The target is the sulfurtransferase complex subunit TusD from Aliidiomarina.

Target sequence: MASFTLIIQHGPHQGHHSYSALQFAKAALQKQHEIKQVFFYGDAVQHGNALAHRPGDEQDSGALWQAFAEQHGIELVICATVGARHGVVPANDLPDFAQGNLTPGYQAGGLAEYMAAQAESDHLVQF

Starting nanobody, numbered sequentially along the chain: QVQLVESGGGLVQAGGSLKVSCAASGRTDNILIMAWFRQAPGKEREFVSGIFAGIDTFYADSVKGRFTISRDNTKNTVSLQMDSLKPEDTAVYYCAAGVVYGPGDDLSGKSWYWGQGTQVTVSS

Here is the predicted structure of the unmutated complex.
Amino acid sequence: MASFTLIIQHGPHQGHHSYSALQFAKAALQKQHEIKQVFFYGDAVQHGNALAHRPGDEQDSGALWQAFAEQHGIELVICATVGARHGVVPANDLPDFAQGNLTPGYQAGGLAEYMAAQAESDHLVQF
Amino acid sequence: QVQLVESGGGLVQAGGSLKVSCAASGRTDNILIMAWFRQAPGKEREFVSGIFAGIDTFYADSVKGRFTISRDNTKNTVSLQMDSLKPEDTAVYYCAAGVVYGPGDDLSGKSWYWGQGTQVTVSS
Repeated sequence: MASFTLIIQHGPHQGHHSYSALQFAKAALQKQHEIKQVFFYGDAVQHGNALAHRPGDEQDSGALWQAFAEQHGIELVICATVGARHGVVPANDLPDFAQGNLTPGYQAGGLAEYMAAQAESDHLVQF
Repeated sequence: QVQLVESGGGLVQAGGSLKVSCAASGRTDNILIMAWFRQAPGKEREFVSGIFAGIDTFYADSVKGRFTISRDNTKNTVSLQMDSLKPEDTAVYYCAAGVVYGPGDDLSGKSWYWGQGTQVTVSS
């Protein structure tokens, strides 16, 4: 049994990076490994954008990760600083009249807040 | 495959400043995270500060505004400037490097490498 943190840096529409990461995560769980966290930074923060339009013939990687994480109790973390730069924010970072656009099942967090889980993982794998 | 060497620890009076540095050597091209952790006597090791992807800095709440992490662009060296030091900052400070792998890489090694630590003591 090994533990993993997956680091996703490419957007949900940028090639097959998100799909490859999801297949890796599924294979790891099938082999009884642990996924401690999936961390999204750079363009990948868009996975948590509830307002992002997806053409009907594209895979919605944000929703696929949401469903997978819900099924397996996996933590999905959007880098809060990079998310804010890309317009992906939770409601609690906004004035009271605003709702935010973070997809349910994703957390927006600072790197400091989640560093302990990353440092406890046996492997960091970047997609 | 990564070796980390800390330097710059010592004894300082409360309110003073110290700078600790960490030099990484060996296979450094896939380091994603350079970070500082600290461990005080009788406490668990805790995160202090880090640099993610060579550019994004982040800090534990207890040190925000007092500590500054920086990187030498020509070297794999990170430094932590510690200002307005308090007795509560007394600890062994450890440098850590988080190394990433691609999905097709050999995963037989671990991703985290640790220095031996440097003592920082803040007297009141």

Every structure and binding outcome here is a computed prediction, with no experimental measurement behind it.

Design 1 changes Y to L at position 101 and W to Q at position 112, both in CDR3. It scores far below the starting baseline. Y101 hydrogen-bonds backbone to backbone with target L124 and Q126, while W112 rests against target M115, Q118, A119 and L124. The variant has no reliable pose. Leucine could keep the backbone bonds, so losing the broad indole ring is the likelier cause.

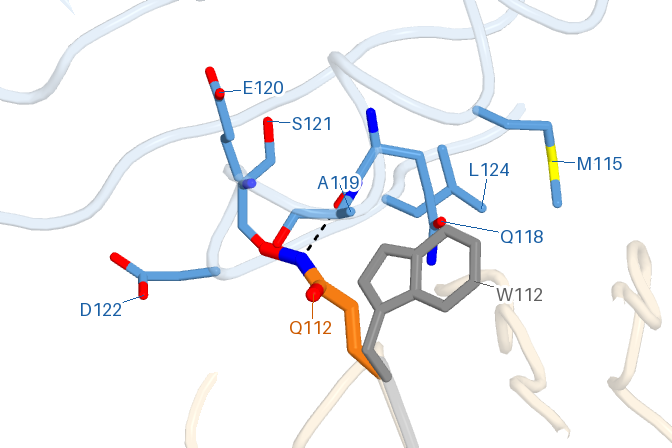
W to Q at position 112 near target M115, Q118, A119 and L124, with the old side chain gray, the new one orange and the target blue. The close-ups each come from a single predicted structure, whose polar contacts are dashed; the text counts only contacts that most of the models share.

Design 2 changes I to R at position 33 in CDR1. The predicted effect is strongly negative. I33 lies against M115 on a target helix, and with arginine the model finds no convincing placement. A long, charged side chain probably suits this nonpolar spot poorly.

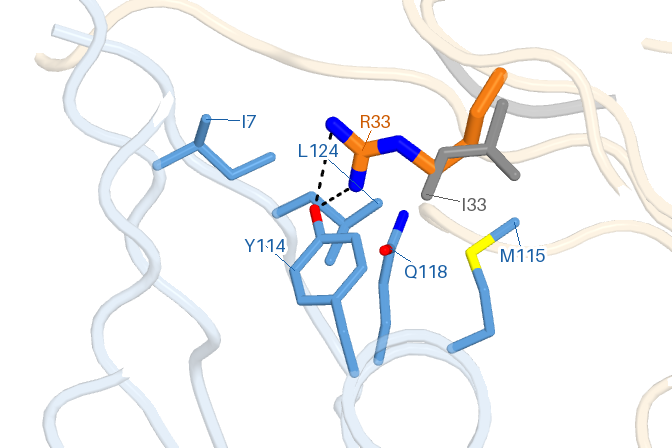
I to R at position 33, near target Y114, M115 and Q118.

Design 3 changes F to Y at position 52 in CDR2. It scores above the baseline and replaces it. Both rings contact target F39 and Y41, on a strand, and helical L111. Tyrosine keeps the aromatic packing and adds a hydroxyl, but the unchanged contacts do not explain the gain.

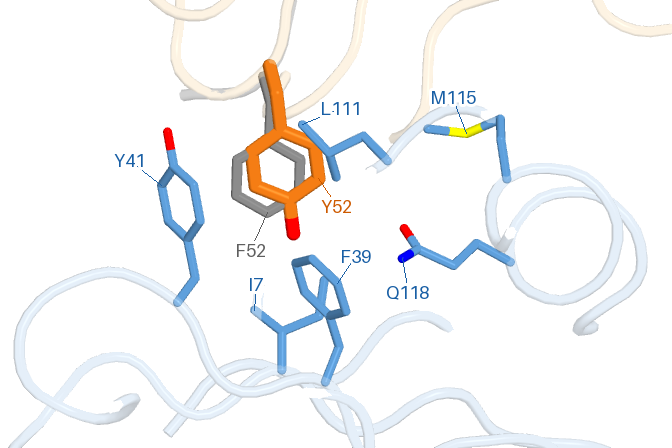
F to Y at position 52, among target F39, Y41, L111 and Q118.

Design 4 changes Y to R at position 52 and F to E at position 58. The pair is predicted to destabilize the complex greatly. R52 keeps the tyrosine's neighbors. E58 gives up the phenylalanine's contacts with target A112 and M115, instead touching G110 and L111 and hydrogen-bonding to T81. Two charges on a largely hydrophobic surface probably cost more than that bond returns.

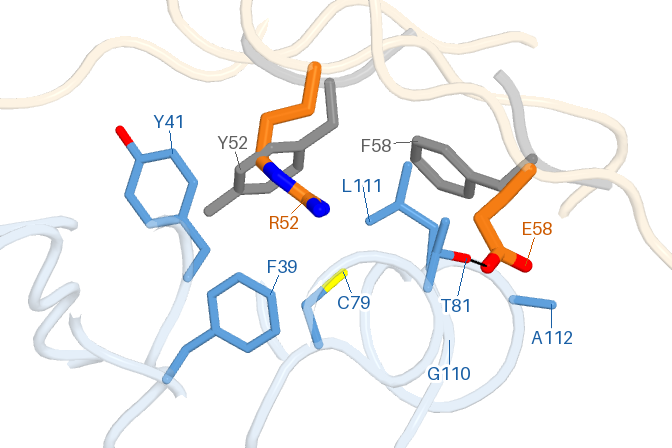
Y to R at position 52 and F to E at position 58, near target F39, Y41, T81 and L111.

Design 5 changes A to G at position 53 and F to A at position 58. It is superior by the score, and both edits enter the baseline. Position 53 only grazes target Y41 either way. A58 keeps target L111 and A112 but releases M115. Elsewhere, binder F47 reaches target A116 and binder Y52 hydrogen-bonds to target Q118, while binder L107 loses its bond to target H123. Less bulk may let the helix settle differently, though neither edit is tested alone.

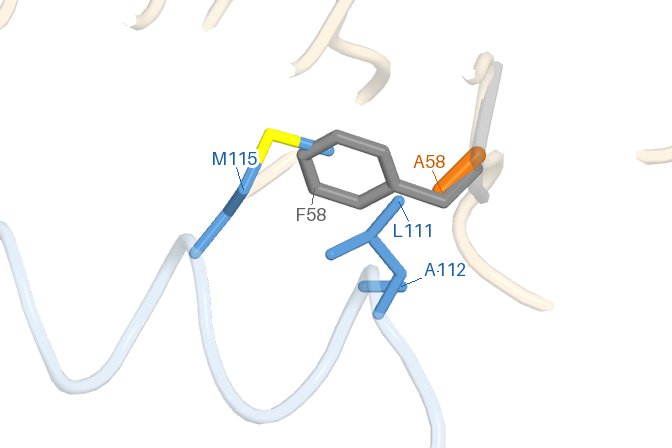
F to A at position 58, beside target L111, A112 and M115.

Design 6 changes V to A at position 100 and S to G at position 111. The predicted effect is positive, and both edits carry forward. A100 still contacts target L124 and Q126 and adds a hydrogen bond from its backbone to Q126. G111 keeps the backbone bond to target D122 but drops the serine's contacts with H123 and L124. Other contacts vanish too, including a salt bridge from binder D56 to target R85. Smaller side chains may help CDR3 fit along the target strand.

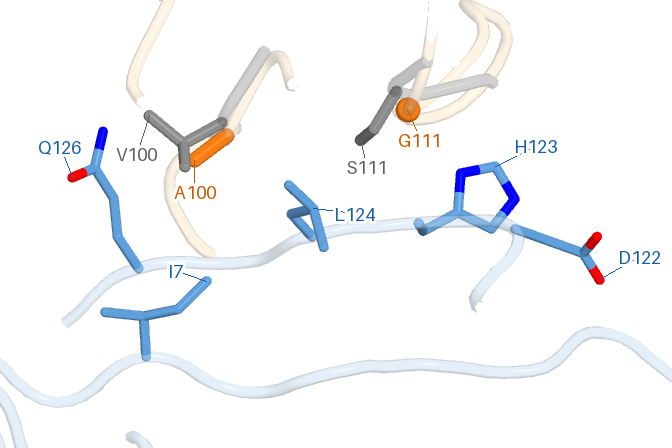
S to G at position 111 and V to A at position 100, along target D122, H123, L124 and Q126.

Design 7 changes G to D at position 50 and D to A at position 56. It is far inferior by the score. In the baseline, G50 sits at the edge of contact with target M115, and D56 packs against and hydrogen-bonds to target Y41. The variant's pose is uncertain. Crowding a charge beside methionine, removing the bond to Y41, or both could be responsible.

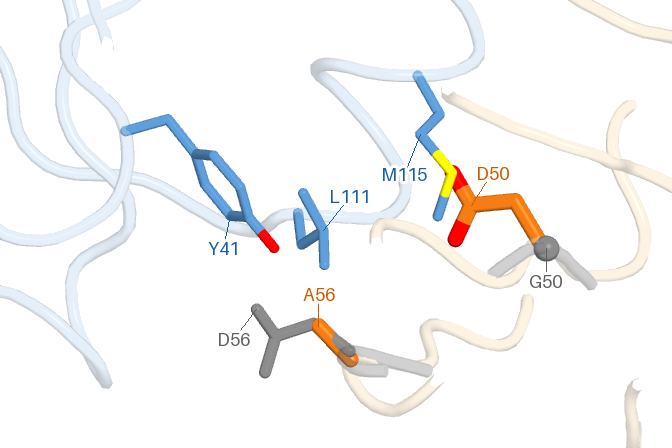
D to A at position 56 and G to D at position 50, overlaid on the earlier pose near target Y41, L111 and M115.

Design 8 changes Y to S at position 101. It scores level with the baseline and is not kept. Serine makes the same backbone bonds to target L124 and Q126, although a few contacts elsewhere lapse. The ring appears dispensable, which adds to the suspicion that replacing W112 hurt design 1.

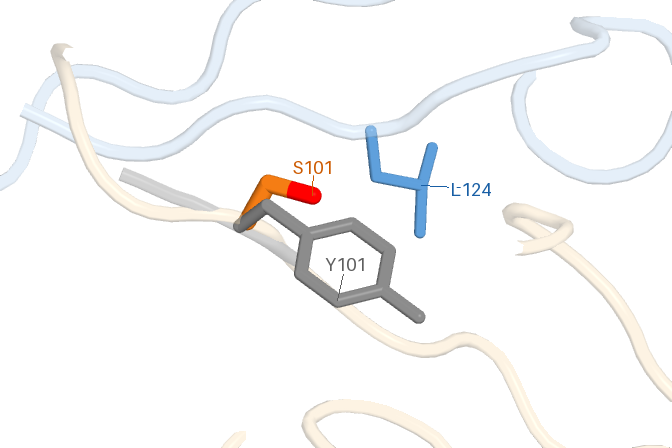
Y to S at position 101, next to target L124.

Design 9 changes Y to W at position 52 and G to S at position 98. It scores well below the baseline. Y52 by now touches target F39, Y41, L111, M115 and Q118, and G98 just brushes target L124. No dependable pose emerges. Tryptophan may be too large for this site, or serine may disturb CDR3.

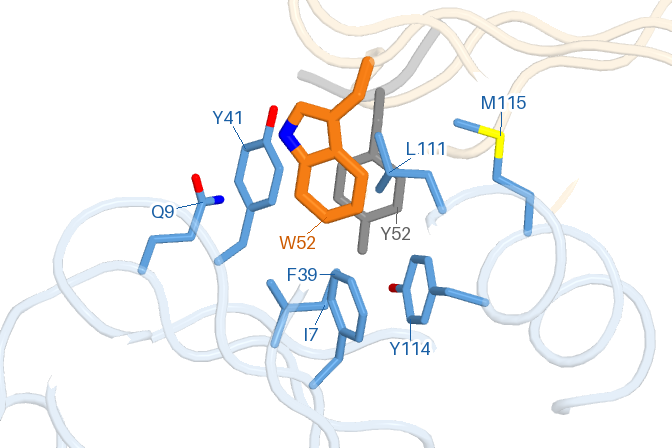
Y to W at position 52, among target F39, Y41, L111 and M115.

Design 10 changes I to T at position 33 and A to L at position 58. The predicted effect is large and negative. T33 nearly loses the isoleucine's contact with target M115, and L58 trades target A112 for M115. The salt bridge to target R85 returns, but binder F47 leaves target A116 and binder Y52 leaves target L111. Reduced hydrophobic contact at 33 and added bulk at 58 may both unsettle packing on the helix.

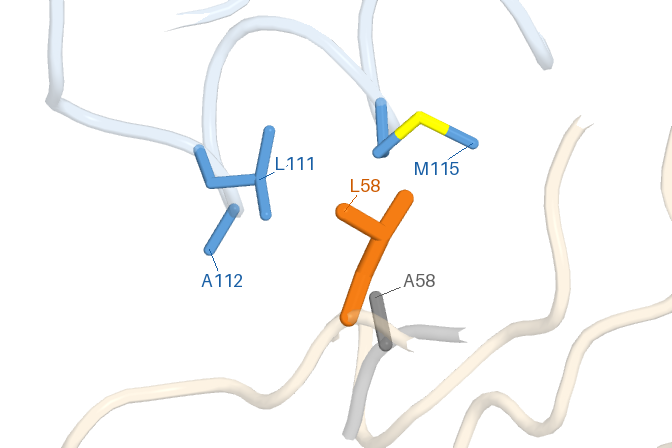
A to L at position 58, beside target L111, A112 and M115.

Design 11 changes Y to N at position 52 and Y to I at position 59. These edits are predicted to destabilize the complex substantially. N52 retains only target Y41, while position 59 stays marginal to target A112. Binder framework residues F37 and F47 also lose contacts with the helix. Asparagine is probably too small and polar to replace the ring.

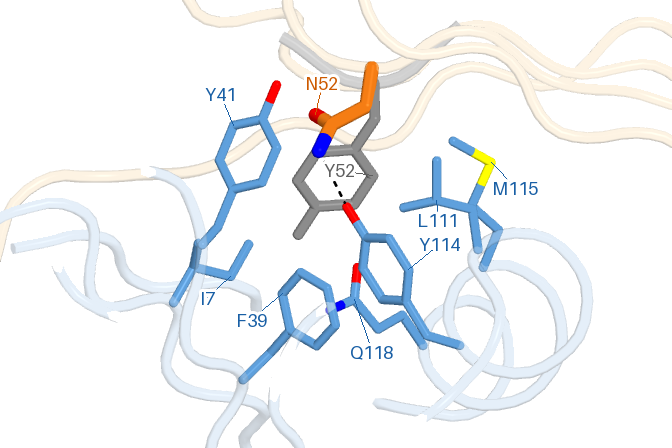
Y to N at position 52, near target F39, Y41, L111 and M115.

Design 12 changes Y to N at position 59 alone. The predicted effect is neutral, and the baseline stands. Both side chains scarcely reach target A112, so this position appears to contribute little.

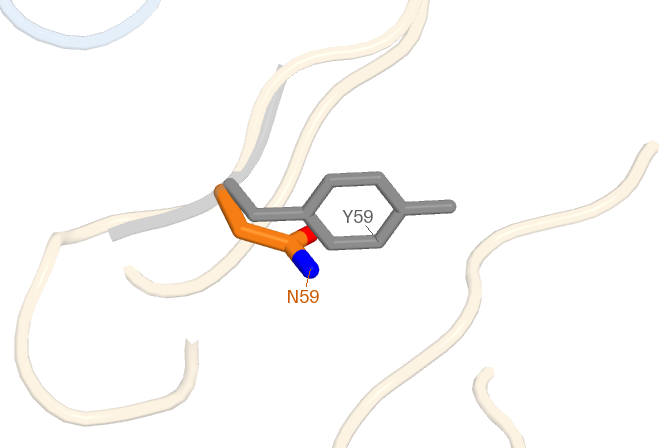
Y to N at position 59, with no target residue close enough to draw.

Design 13 changes Y to G at position 52 and Y to S at position 59. It scores far below the baseline. Neither new residue holds a consistent target contact, and binder I33 reaching target Y114 does not compensate. Since position 59 tolerates asparagine, emptying the aromatic site at 52 is the more plausible cause.

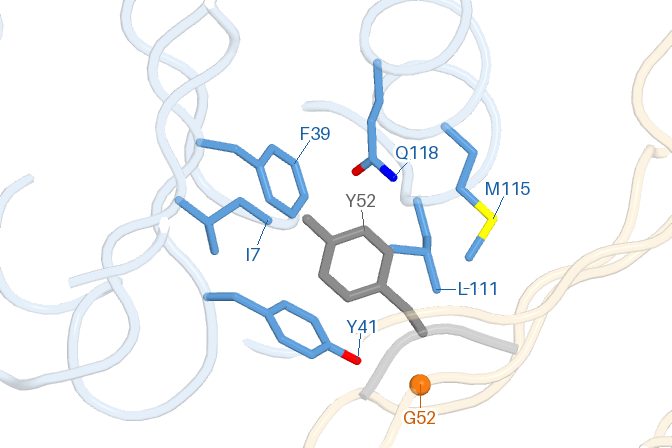
Y to G at position 52, near target F39, Y41, L111 and Q118.

Design 14 changes Y to K at position 59 and G to T at position 111. It is inferior by the score. K59 remains peripheral, like the tyrosine. T111 hydrogen-bonds to the target D122 backbone and adds packing against H123 and L124, so the contacts do not explain the drop. Threonine's branching may strain the loop, or the new charge may be unfavorable.

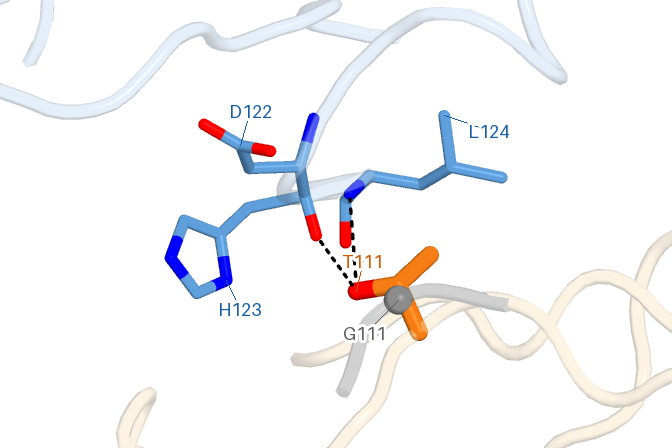
G to T at position 111, beside target D122, H123 and L124.

Design 15 changes A to V at position 58 and Y to S at position 59. The predicted effect is negative. V58 touches target L111 and A112 as alanine does, and S59 stays peripheral. However, binder Y52 loses its backbone bond to target Y41, and binder D56 no longer packs there. Valine's extra bulk may displace CDR2.

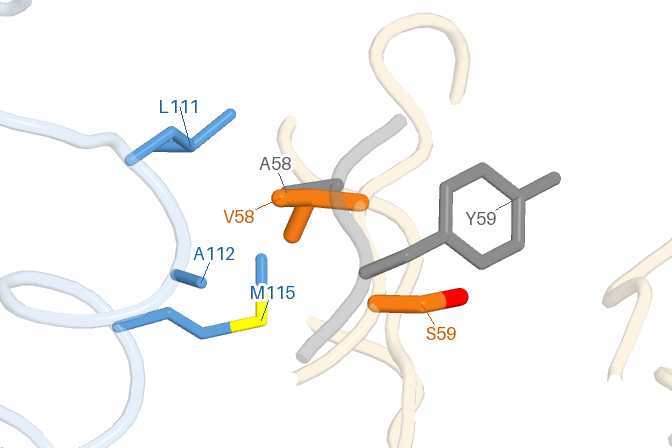
A to V at position 58 and Y to S at position 59, near target L111, A112 and M115.

Design 16 changes G to Y at position 102. It roughly ties the baseline and is set aside. Glycine skims target V125 and Q126, whereas tyrosine lies against Q126. There seems to be room for a ring, but little reward.

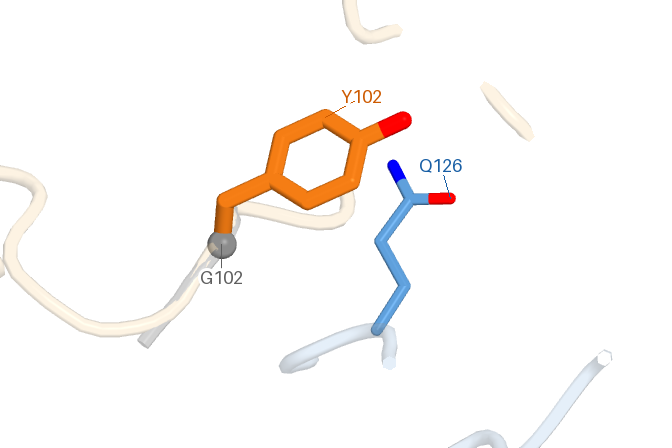
G to Y at position 102, next to target Q126.

Design 17 changes D to Y at position 56 and G to A at position 98. It scores below the baseline. Y56 contacts target Y41 without the aspartate's hydrogen bond, and A98, like glycine, hardly meets target L124. Binder Y52 loses its backbone bond to target Y41, and binder L32 leaves target I7. The ring seems a poor substitute for aspartate, although A98 may share the cost.

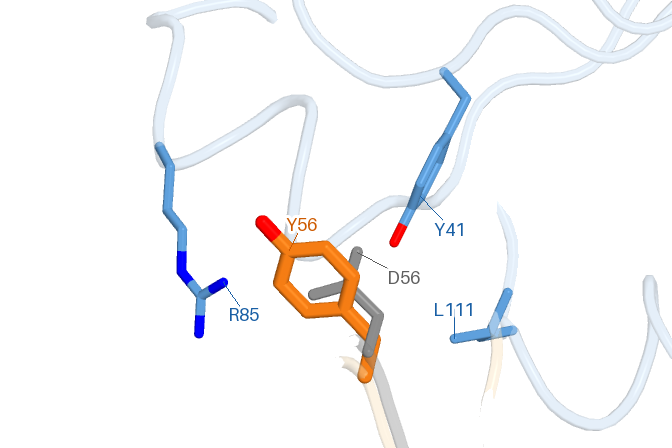
D to Y at position 56, near target Y41, R85 and L111.

Design 18 changes Y to F at position 52 and G to S at position 111. The score is essentially unchanged, so neither edit is kept. F52 loses the hydrogen bonds to target Y41 and Q118 but reaches target I7. S111 regains target H123 and L124, while binder A100 loses its bond to target Q126. These gains and losses may offset each other.

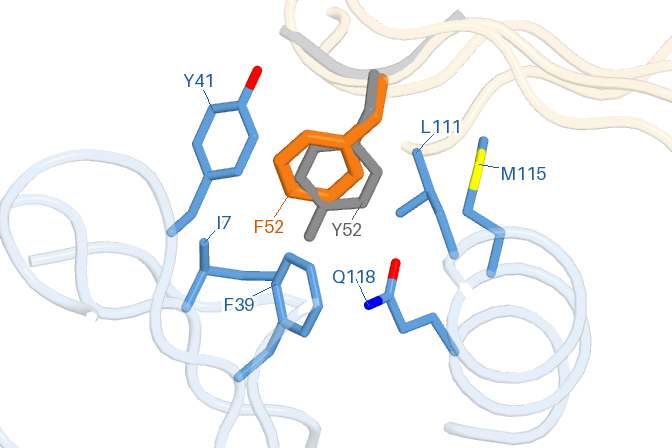
Y to F at position 52, among target I7, F39, Y41, L111 and Q118.

The best overall is design 6, which carries Y52, G53, A58, A100 and G111. It scores far above the start and has a confidently predicted interface.

Final sequence: QVQLVESGGGLVQAGGSLKVSCAASGRTDNILIMAWFRQAPGKEREFVSGIYGGIDTAYADSVKGRFTISRDNTKNTVSLQMDSLKPEDTAVYYCAAGVAYGPGDDLSGKGWYWGQGTQVTVSS

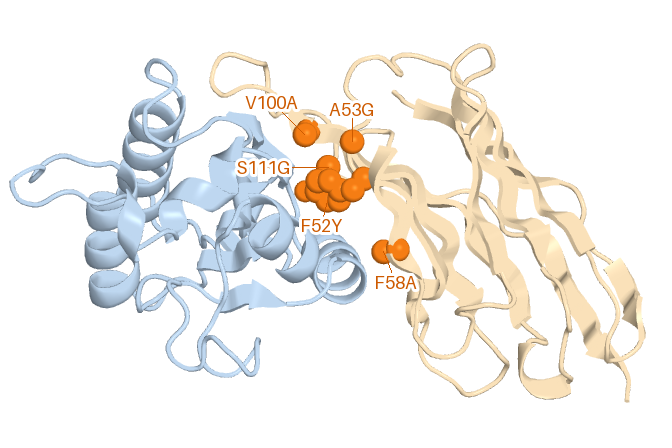
The whole final complex, with the target pale blue, the binder pale orange and side chains that differ from the start as orange spheres.

Against TusD, the predictions favor a binder that covers the hydrophobic face of the target's L111 to A119 helix and pairs its backbone with the target's D122 to Q126 stretch. Binder position 52 needs a single aromatic ring against target F39, Y41 and L111, with tyrosine ahead in the only direct comparison. Nonpolar I33, F37, F47 and W112 cover the helix, and D56 supplies a hydrogen bond to target Y41.

Small residues are favored at binder positions 53, 58, 100 and 111, although that evidence comes from paired edits. Position 101 works through its backbone, and positions 59 and 102 each tolerate a very different side chain. The predictions argue against charges on the hydrophobic face, removing the rings at 52 or 112, and added bulk at 58. Extra contacts alone do not ensure better predicted binding.